# Fitting a nanobody to a mycobacterial protein surface

The surface covered by this nanobody had two parts: a helical stretch rich in hydrophobic and basic side chains, and a neighboring patch of strands and loops where aromatic and polar residues mingled. It belonged to a pyridoxamine 5'-phosphate oxidase N-terminal domain-containing protein from Mycobacteriaceae.

Target sequence: MGANLPVPTFDEVCAAKYVLLTTYTKDGRAKPAAVWAAPEDGELLVWTETTSWKVRRIRNTPRVSLAICDVRGKVRSGEIEGTARVLDTEGTQRARAAITRKYGLLGWVLVKASVVRRGSSGTIGLAVTA

Starting nanobody: QVQLQESGGGLVQPGGSLRLSCAASGSTSNIIVIGWYRQVPGKERELVATILVDGSTYFADSARGRFTISRGNAKNTVYLQMNNLKPEDTAVYYCWSGASPDVPGLTWGQGTQVTVSS

Computed backbone of the complex, before any changes:
Amino acid sequence: MGANLPVPTFDEVCAAKYVLLTTYTKDGRAKPAAVWAAPEDGELLVWTETTSWKVRRIRNTPRVSLAICDVRGKVRSGEIEGTARVLDTEGTQRARAAITRKYGLLGWVLVKASVVRRGSSGTIGLAVTA
Amino acid sequence: QVQLQESGGGLVQPGGSLRLSCAASGSTSNIIVIGWYRQVPGKERELVATILVDGSTYFADSARGRFTISRGNAKNTVYLQMNNLKPEDTAVYYCWSGASPDVPGLTWGQGTQVTVSS
Repeated sequence: MGANLPVPTFDEVCAAKYVLLTTYTKDGRAKPAAVWAAPEDGELLVWTETTSWKVRRIRNTPRVSLAICDVRGKVRSGEIEGTARVLDTEGTQRARAAITRKYGLLGWVLVKASVVRRGSSGTIGLAVTA
Repeated sequence: QVQLQESGGGLVQPGGSLRLSCAASGSTSNIIVIGWYRQVPGKERELVATILVDGSTYFADSARGRFTISRGNAKNTVYLQMNNLKPEDTAVYYCWSGASPDVPGLTWGQGTQVTVSS
């Protein structure tokens, strides 16, 4: 395998088990995080804690980068650019459903456990388009 | 970062009972759910039981009524009590834990064999 990893298509990112979602600070510093992500209607939906720094960063700077990674965030592909937005209540419900469809019973249990721990407003969806 | 160690498996006759233990260590403060999966050779892992941070529990239909799950008071230890065991309960039982949705935090133990046979 060469030192340069191939740049994936958006569809390849959507199919990957783990996605490295990079958000940016106001001064441009990259903040990568490995996430579960699931496709719906041409968008990649991410589900996360409402108070997480990635949500705050996206509200300020919607540009993001996507790569395929392992569970620890080790990259397995090159990066593509995308634009992220924070979803409302209905969109967040769609993101939870998409995660459950993609990740099965483990996804369902993690969604349920997170709602129990944090309440329904304690988690929020993100949509990424490329 | 989280290590899970199962114990309590073994050989038991039909109708018998076993108690499995799962001890979590390492970076356990973010764990929001611990549970048990089992795997029959050649089949996919299936959910058996989970316990959430608030103590609520969820069971697969195959386990409901026969199994219970509980958390130890002073430890990051979760117990699966299996009663009225049947040959179809024979499997490797894995503890697993989940942490934050921001990082996929699923961690699996190494598994403990449960064999139900006369």

All structures and binding effects described here were computed, and none was tested experimentally. Residues are numbered sequentially along each chain, not by an antibody scheme.

Initially, the binder's CDR1 and CDR2 loops and nearby framework lay along the target's helical stretch from Leu105 to Arg117, while CDR3 reached target Trp36, Thr48 and Lys54. Each trial mutated the best design so far, called the template.

## Trial 1. Position 102

Per the model, glutamate in place of Asp102 probably left recognition of the target intact. Either acid in this CDR3 position formed a hydrogen bond to target Thr48 and a salt bridge with Lys54. The longer side chain found no new partner here, and binder Pro104 lost its packing against target Ala34. The template was unchanged.

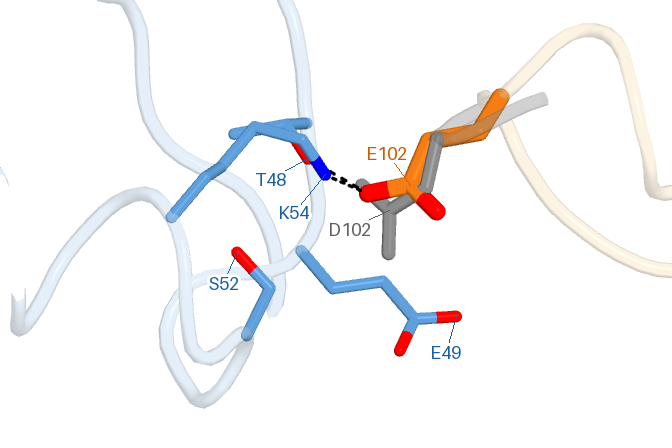
Glutamate (orange) in place of binder Asp102 (gray), with target Thr48, Glu49, Ser52 and Lys54 in blue. Throughout, dashed lines are the polar contacts of just the one model drawn; the discussion ignores those that don't recur across predictions.

## Trial 2. Position 54

The predicted outcome for tyrosine in place of Asp54, relative to the template, was a loss. The CDR2 aspartate had rested against target Val116, whereas the tyrosine could not be placed reliably, leaving the cause uncertain. Aspartate stayed.

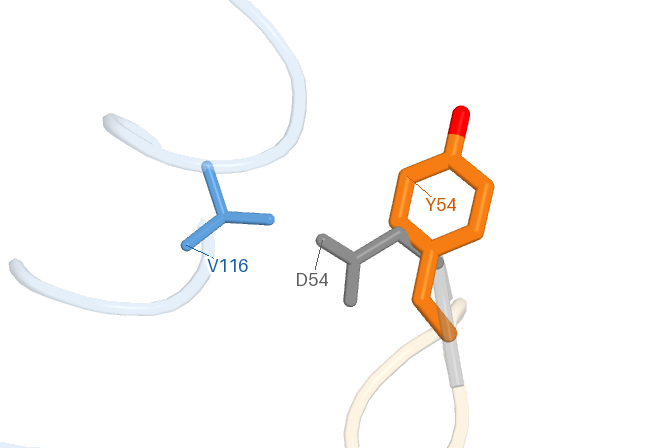
Tyrosine in place of binder Asp54, with target Val116.

## Trial 3. Positions 30 and 101

With serine in place of Asn30 and valine in place of Pro101, modeled binding improved. Position 30, in CDR1, only grazed target Arg117 before and after. In CDR3, valine kept proline's contacts with target Trp47, Thr48 and Glu49, reached Thr123, and made a backbone hydrogen bond to Trp36. Binder Ile32 lost contact with target Ser114.

Unlike proline, valine has a backbone NH to donate, which may explain the gain, although neither mutation was tested alone. Both entered the template.

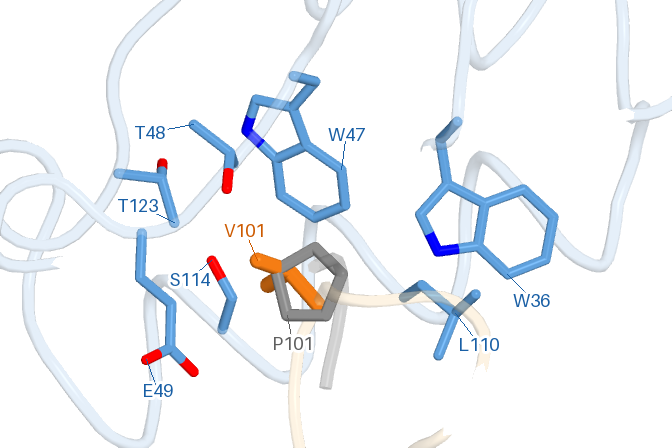
Valine in place of binder Pro101, with target residues including Trp36, Trp47, Thr48, Glu49 and Thr123.

## Trial 4. Position 53

Methionine in place of Val53 was predicted to leave recognition much as it was. Both CDR2 side chains merely brushed target Val116 and Arg117, suggesting that the extra length buried little surface. A hydrogen bond appeared between binder Ser100 and target Glu49, but valine was retained.

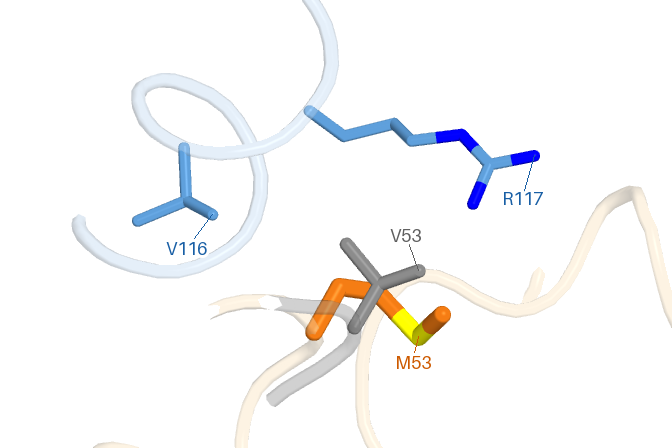
Methionine in place of binder Val53, with target Val116 and Arg117.

## Trial 5. Position 50

Against the template, the computed result for valine in place of Thr50 was a wash. This CDR2 mutation exchanged a hydroxyl for a methyl group and preserved the contact with target Val109. The shared branched shape may have mattered more than polarity. Threonine stayed.

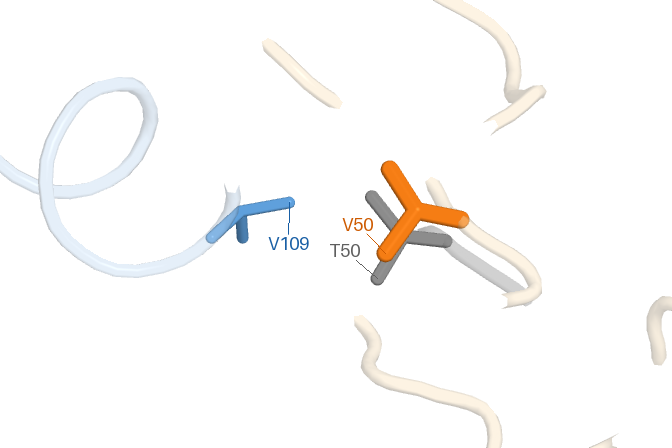
Valine in place of binder Thr50, with target Val109.

## Trial 6. Positions 30 and 106

With lysine in place of Ser30 and proline in place of the binder's Leu106, predicted binding worsened. Position 30 still only skimmed target Arg117. In CDR3, proline traded leucine's contact with target Trp36 for one with the target's own Leu106. Binder Pro104 gained target Val35, but binder Val101 lost its hydrogen bond to Trp36, and Val103 parted from target Tyr18 and Ala34.

Proline may have distorted the loop, though its effect could not be separated from the lysine's. Neither was kept.

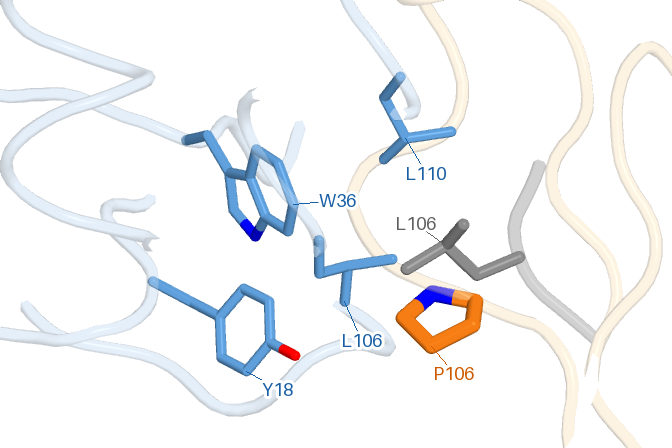
Proline in place of binder Leu106, with target Tyr18, Trp36, Leu106 and Leu110.

## Trial 7. Position 99

According to the model, valine in place of Ala99 probably made little difference to recognition. Either residue scarcely reached target Arg118. Elsewhere in CDR3, Ser100 and Asp102 gained hydrogen bonds to target Glu49, while Val101 lost target Thr123 and Val103 lost target Tyr18 and Ala34. These shifts may have offset one another, and alanine remained.

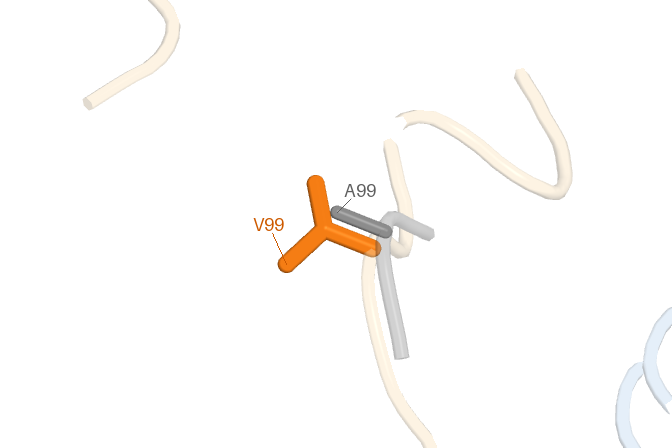
Valine in place of binder Ala99, with no target residue near enough to be drawn.

## Trial 8. Position 96

The predicted outcome for asparagine in place of Trp96 was a large loss relative to the template. This CDR3 tryptophan had lain against target Leu106 and Leu110, and the asparagine had no dependable modeled position. A small polar amide was presumably a poor substitute for a broad ring covering two leucines. Tryptophan was kept.

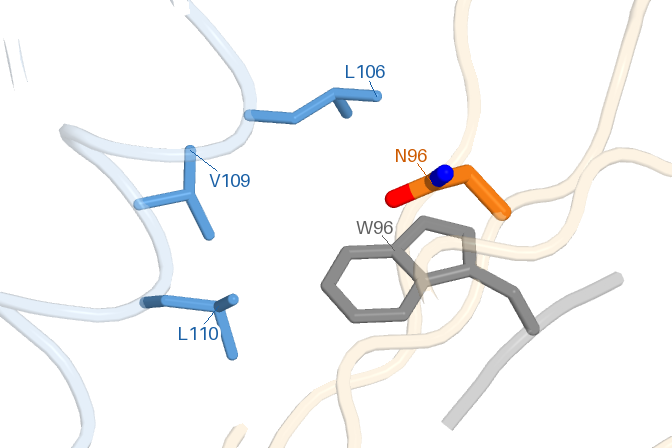
Asparagine in place of binder Trp96, with target Leu106, Val109 and Leu110.

## Trial 9. Position 104

For serine in place of Pro104, the computed verdict was improved binding. The proline had only brushed target Ala34, and serine made no persistent target contact, so direct interactions did not explain the gain. Removing the ring may have let CDR3 settle differently, since the binder's framework Trp108 now met target Val71. Serine joined the template.

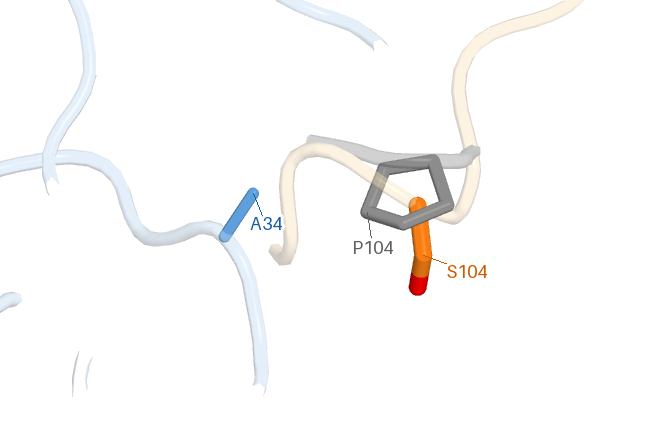
Serine in place of binder Pro104, with target Ala34.

## Trial 10. Positions 52 and 53

Per the model, tryptophan in place of both Leu52 and Val53 probably impaired recognition severely. Trp52 kept target Lys112 and Ala113 but exchanged Val116 for target Trp108, while Trp53 pressed against target Val116 and Arg117. Binder Val103 gained a backbone hydrogen bond with target Ala34, yet binder Val33 and Thr50 lost target Ala113 and Val109, respectively.

Together, the two bulky CDR2 rings may have held their neighbors off the helix. Both were discarded.

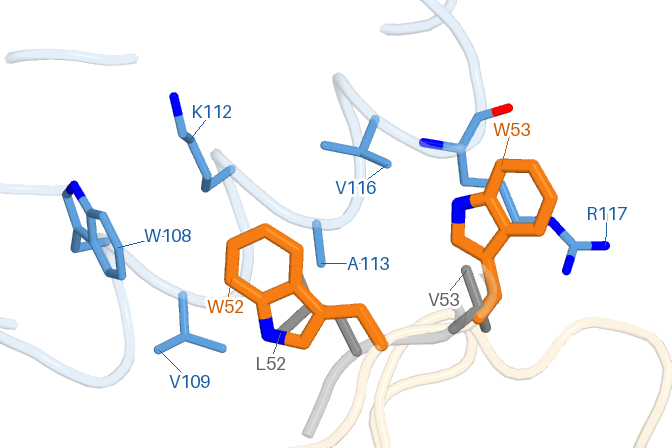
Tryptophans in place of binder Leu52 and Val53, with target Trp108, Val109, Lys112, Ala113, Val116 and Arg117.

## Trial 11. Position 106

Compared with the template, methionine in place of the binder's Leu106 was a predicted gain. Methionine kept the contact with target Trp36 and added Tyr18, although a backbone hydrogen bond to Arg72 disappeared. Its flexible, sulfur-containing chain plausibly suited the two aromatic rings. Binder Val33 also gained target Val109, and binder Glu44 formed a salt bridge with target Lys17. The mutation was carried forward.

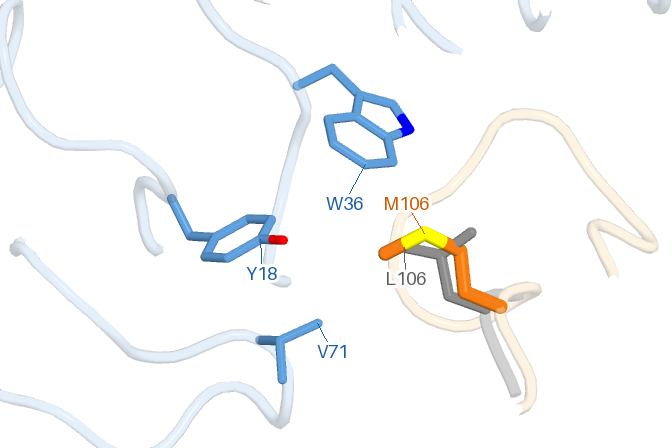
Methionine in place of binder Leu106, with target Tyr18, Trp36 and Val71.

## Trial 12. Position 32

With proline in place of Ile32, modeled binding worsened sharply. The isoleucine had touched target Ala113 and Arg117, and proline retained only Arg117. That missing contact need not have been the cause: proline also restricts the backbone and removes its NH, which may have disturbed CDR1. Isoleucine stayed.

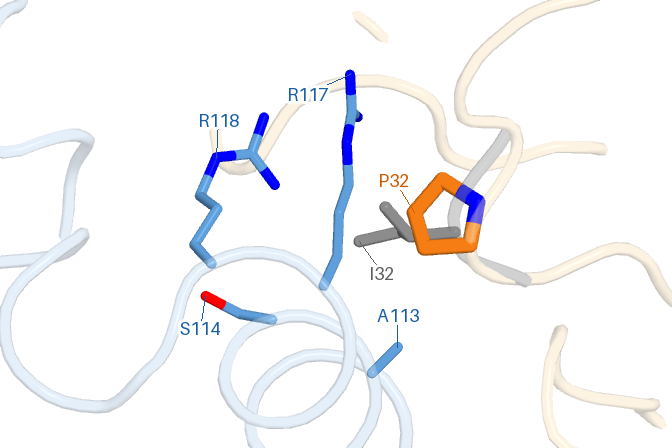
Proline in place of binder Ile32, with target Ala113, Ser114, Arg117 and Arg118.

## Trial 13. Position 103

Glutamine in place of Val103 was predicted to impair recognition greatly. The CDR3 valine had nestled among target Tyr18, Ala34, Val35, Trp36 and Val71. Glutamine lost Val35 and replaced the packing against Val71 with a hydrogen bond to its backbone. Binder Val33 and Trp108 also lost target Val109 and Val71, respectively.

The new bond probably could not repay the cost of fitting a longer, polar side chain into a largely hydrophobic site. Valine was retained.

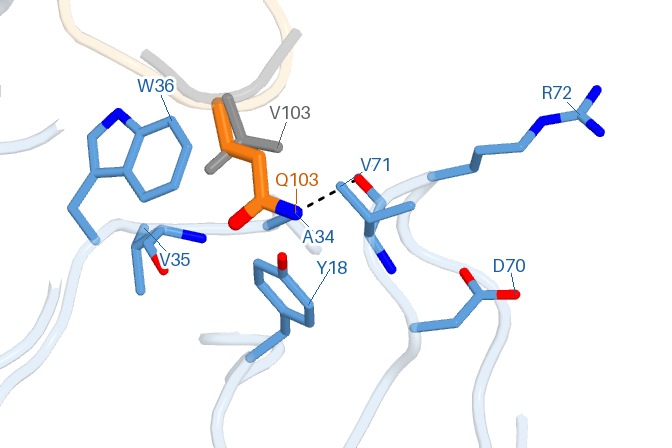
Glutamine in place of binder Val103, with target residues including Tyr18, Ala34, Val35, Trp36 and Val71.

## Trial 14. Positions 32 and 58

Valine in place of Ile32, together with lysine in place of Tyr58, gave a large computed loss against the template. Valine preserved the contacts with target Ala113 and Arg117. In CDR2, tyrosine had lain against target Trp108 and Val109, whereas lysine touched target Leu105 and Trp108.

Replacing an aromatic ring with a positive charge beside a hydrophobic, basic helix may have been costly, but neither mutation was isolated. Both were dropped.

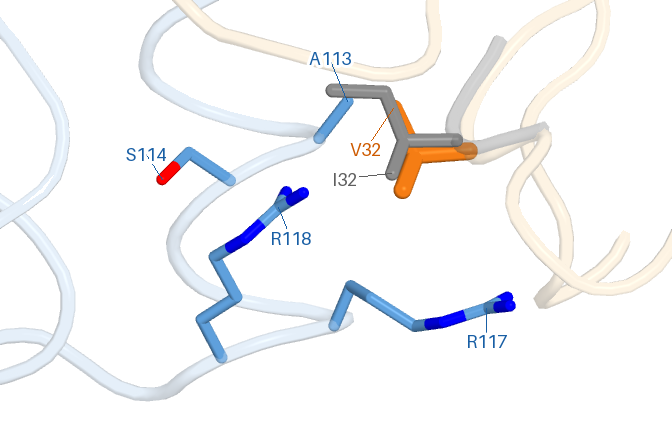
Valine in place of binder Ile32, with target Ala113, Ser114, Arg117 and Arg118.

## Trial 15. Position 32

With leucine in place of Ile32, predicted binding held steady. Like proline, leucine kept target Arg117 and gave up Ala113. That contact therefore seemed dispensable, which supported a backbone explanation for trial 12. The template kept isoleucine.

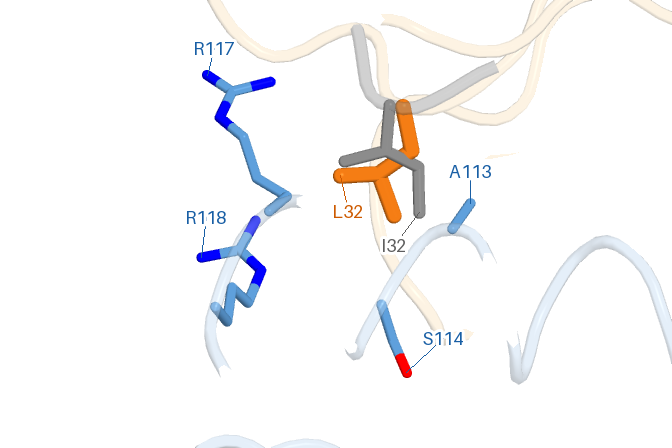
Leucine in place of binder Ile32, with target Ala113, Ser114, Arg117 and Arg118.

## Trial 16. Position 59

In the model, histidine in place of Phe59 probably weakened recognition. Both CDR2 rings made only glancing contact with target Leu105. Binder Tyr58 gained a hydrogen bond to target Lys112, while binder Trp108 lost target Val71. These changes offered no clear explanation, and phenylalanine stayed.

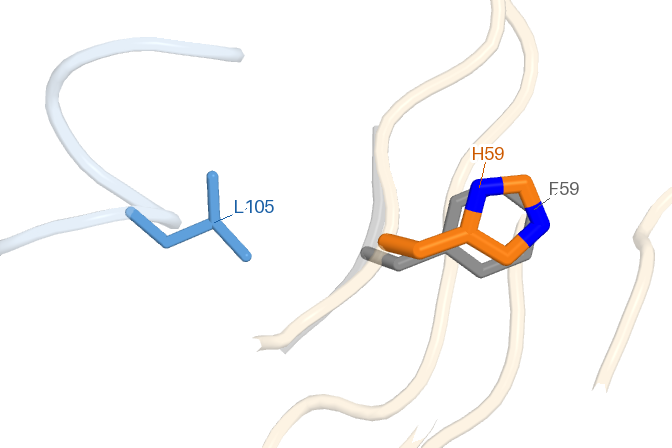
Histidine in place of binder Phe59, with target Leu105.

## Trial 17. Position 102

The predicted outcome for glutamate in place of Asp102, against the current template, was a large gain. Glutamate kept the hydrogen bond to target Thr48 and the salt bridge with Lys54. It added packing against target Thr48 and Glu49 and a hydrogen bond to the Glu49 backbone. These apparently outweighed both the nearby negative charge of Glu49 and the loss of the salt bridge between binder Glu44 and target Lys17. Glutamate was adopted.

The same mutation had been neutral in trial 1. The intervening CDR3 changes may have positioned the loop to use its longer reach.

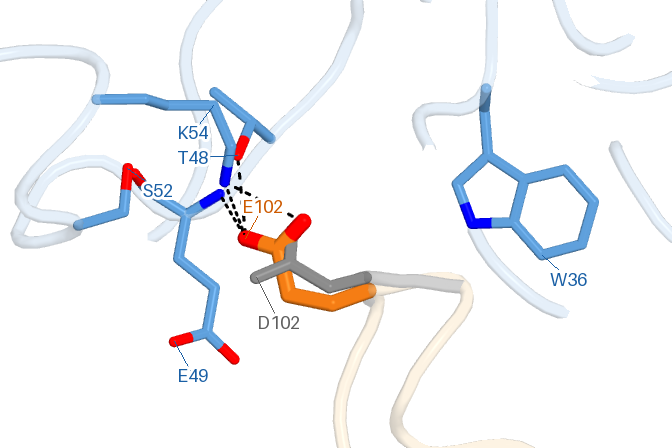
Glutamate in place of binder Asp102, with target Trp36, Thr48, Glu49, Ser52 and Lys54.

## The resulting design

The best design came from trial 17 and was predicted to bind far better than the starting nanobody. It carried serine in place of Asn30, valine in place of Pro101, glutamate in place of Asp102, serine in place of Pro104 and methionine in place of Leu106.

Final sequence: QVQLQESGGGLVQPGGSLRLSCAASGSTSSIIVIGWYRQVPGKERELVATILVDGSTYFADSARGRFTISRGNAKNTVYLQMNNLKPEDTAVYYCWSGASVEVSGMTWGQGTQVTVSS

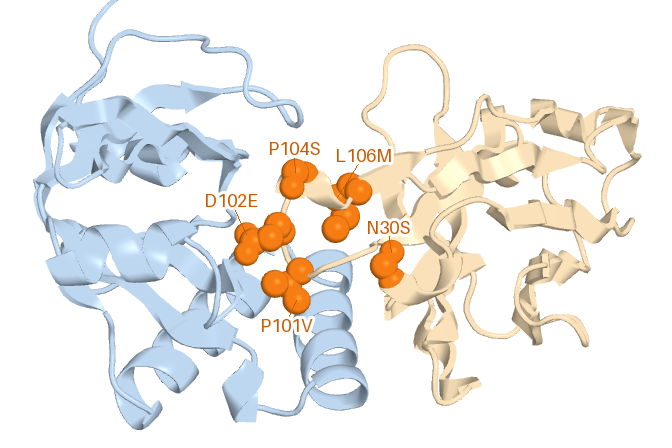
The final complex, with the target pale blue, the binder pale orange and the side chains that differ from the start as orange spheres.

Along the target's helical stretch, the predictions favored hydrophobic cover: binder Trp96 over target Leu106 and Leu110, and isoleucine or leucine at binder position 32 against target Arg117. Paired mutations suggested, less directly, keeping binder Leu52 and Tyr58.

On the strands and loops, they favored a CDR3 with valine at 101 hydrogen bonding through its backbone to target Trp36, a compact hydrophobic residue at 103, serine over proline at 104, and methionine at 106 beside target Trp36. In that setting, glutamate was the preferred acid at 102 for engaging target Thr48, Glu49 and Lys54.

The predictions disfavored polar amides at binder positions 96 and 103, proline at 32, tyrosine at 54, histidine at 59 and paired tryptophans at 52 and 53. Proline at 106 and lysine at 58 were also suspect, although each was tried only alongside another mutation.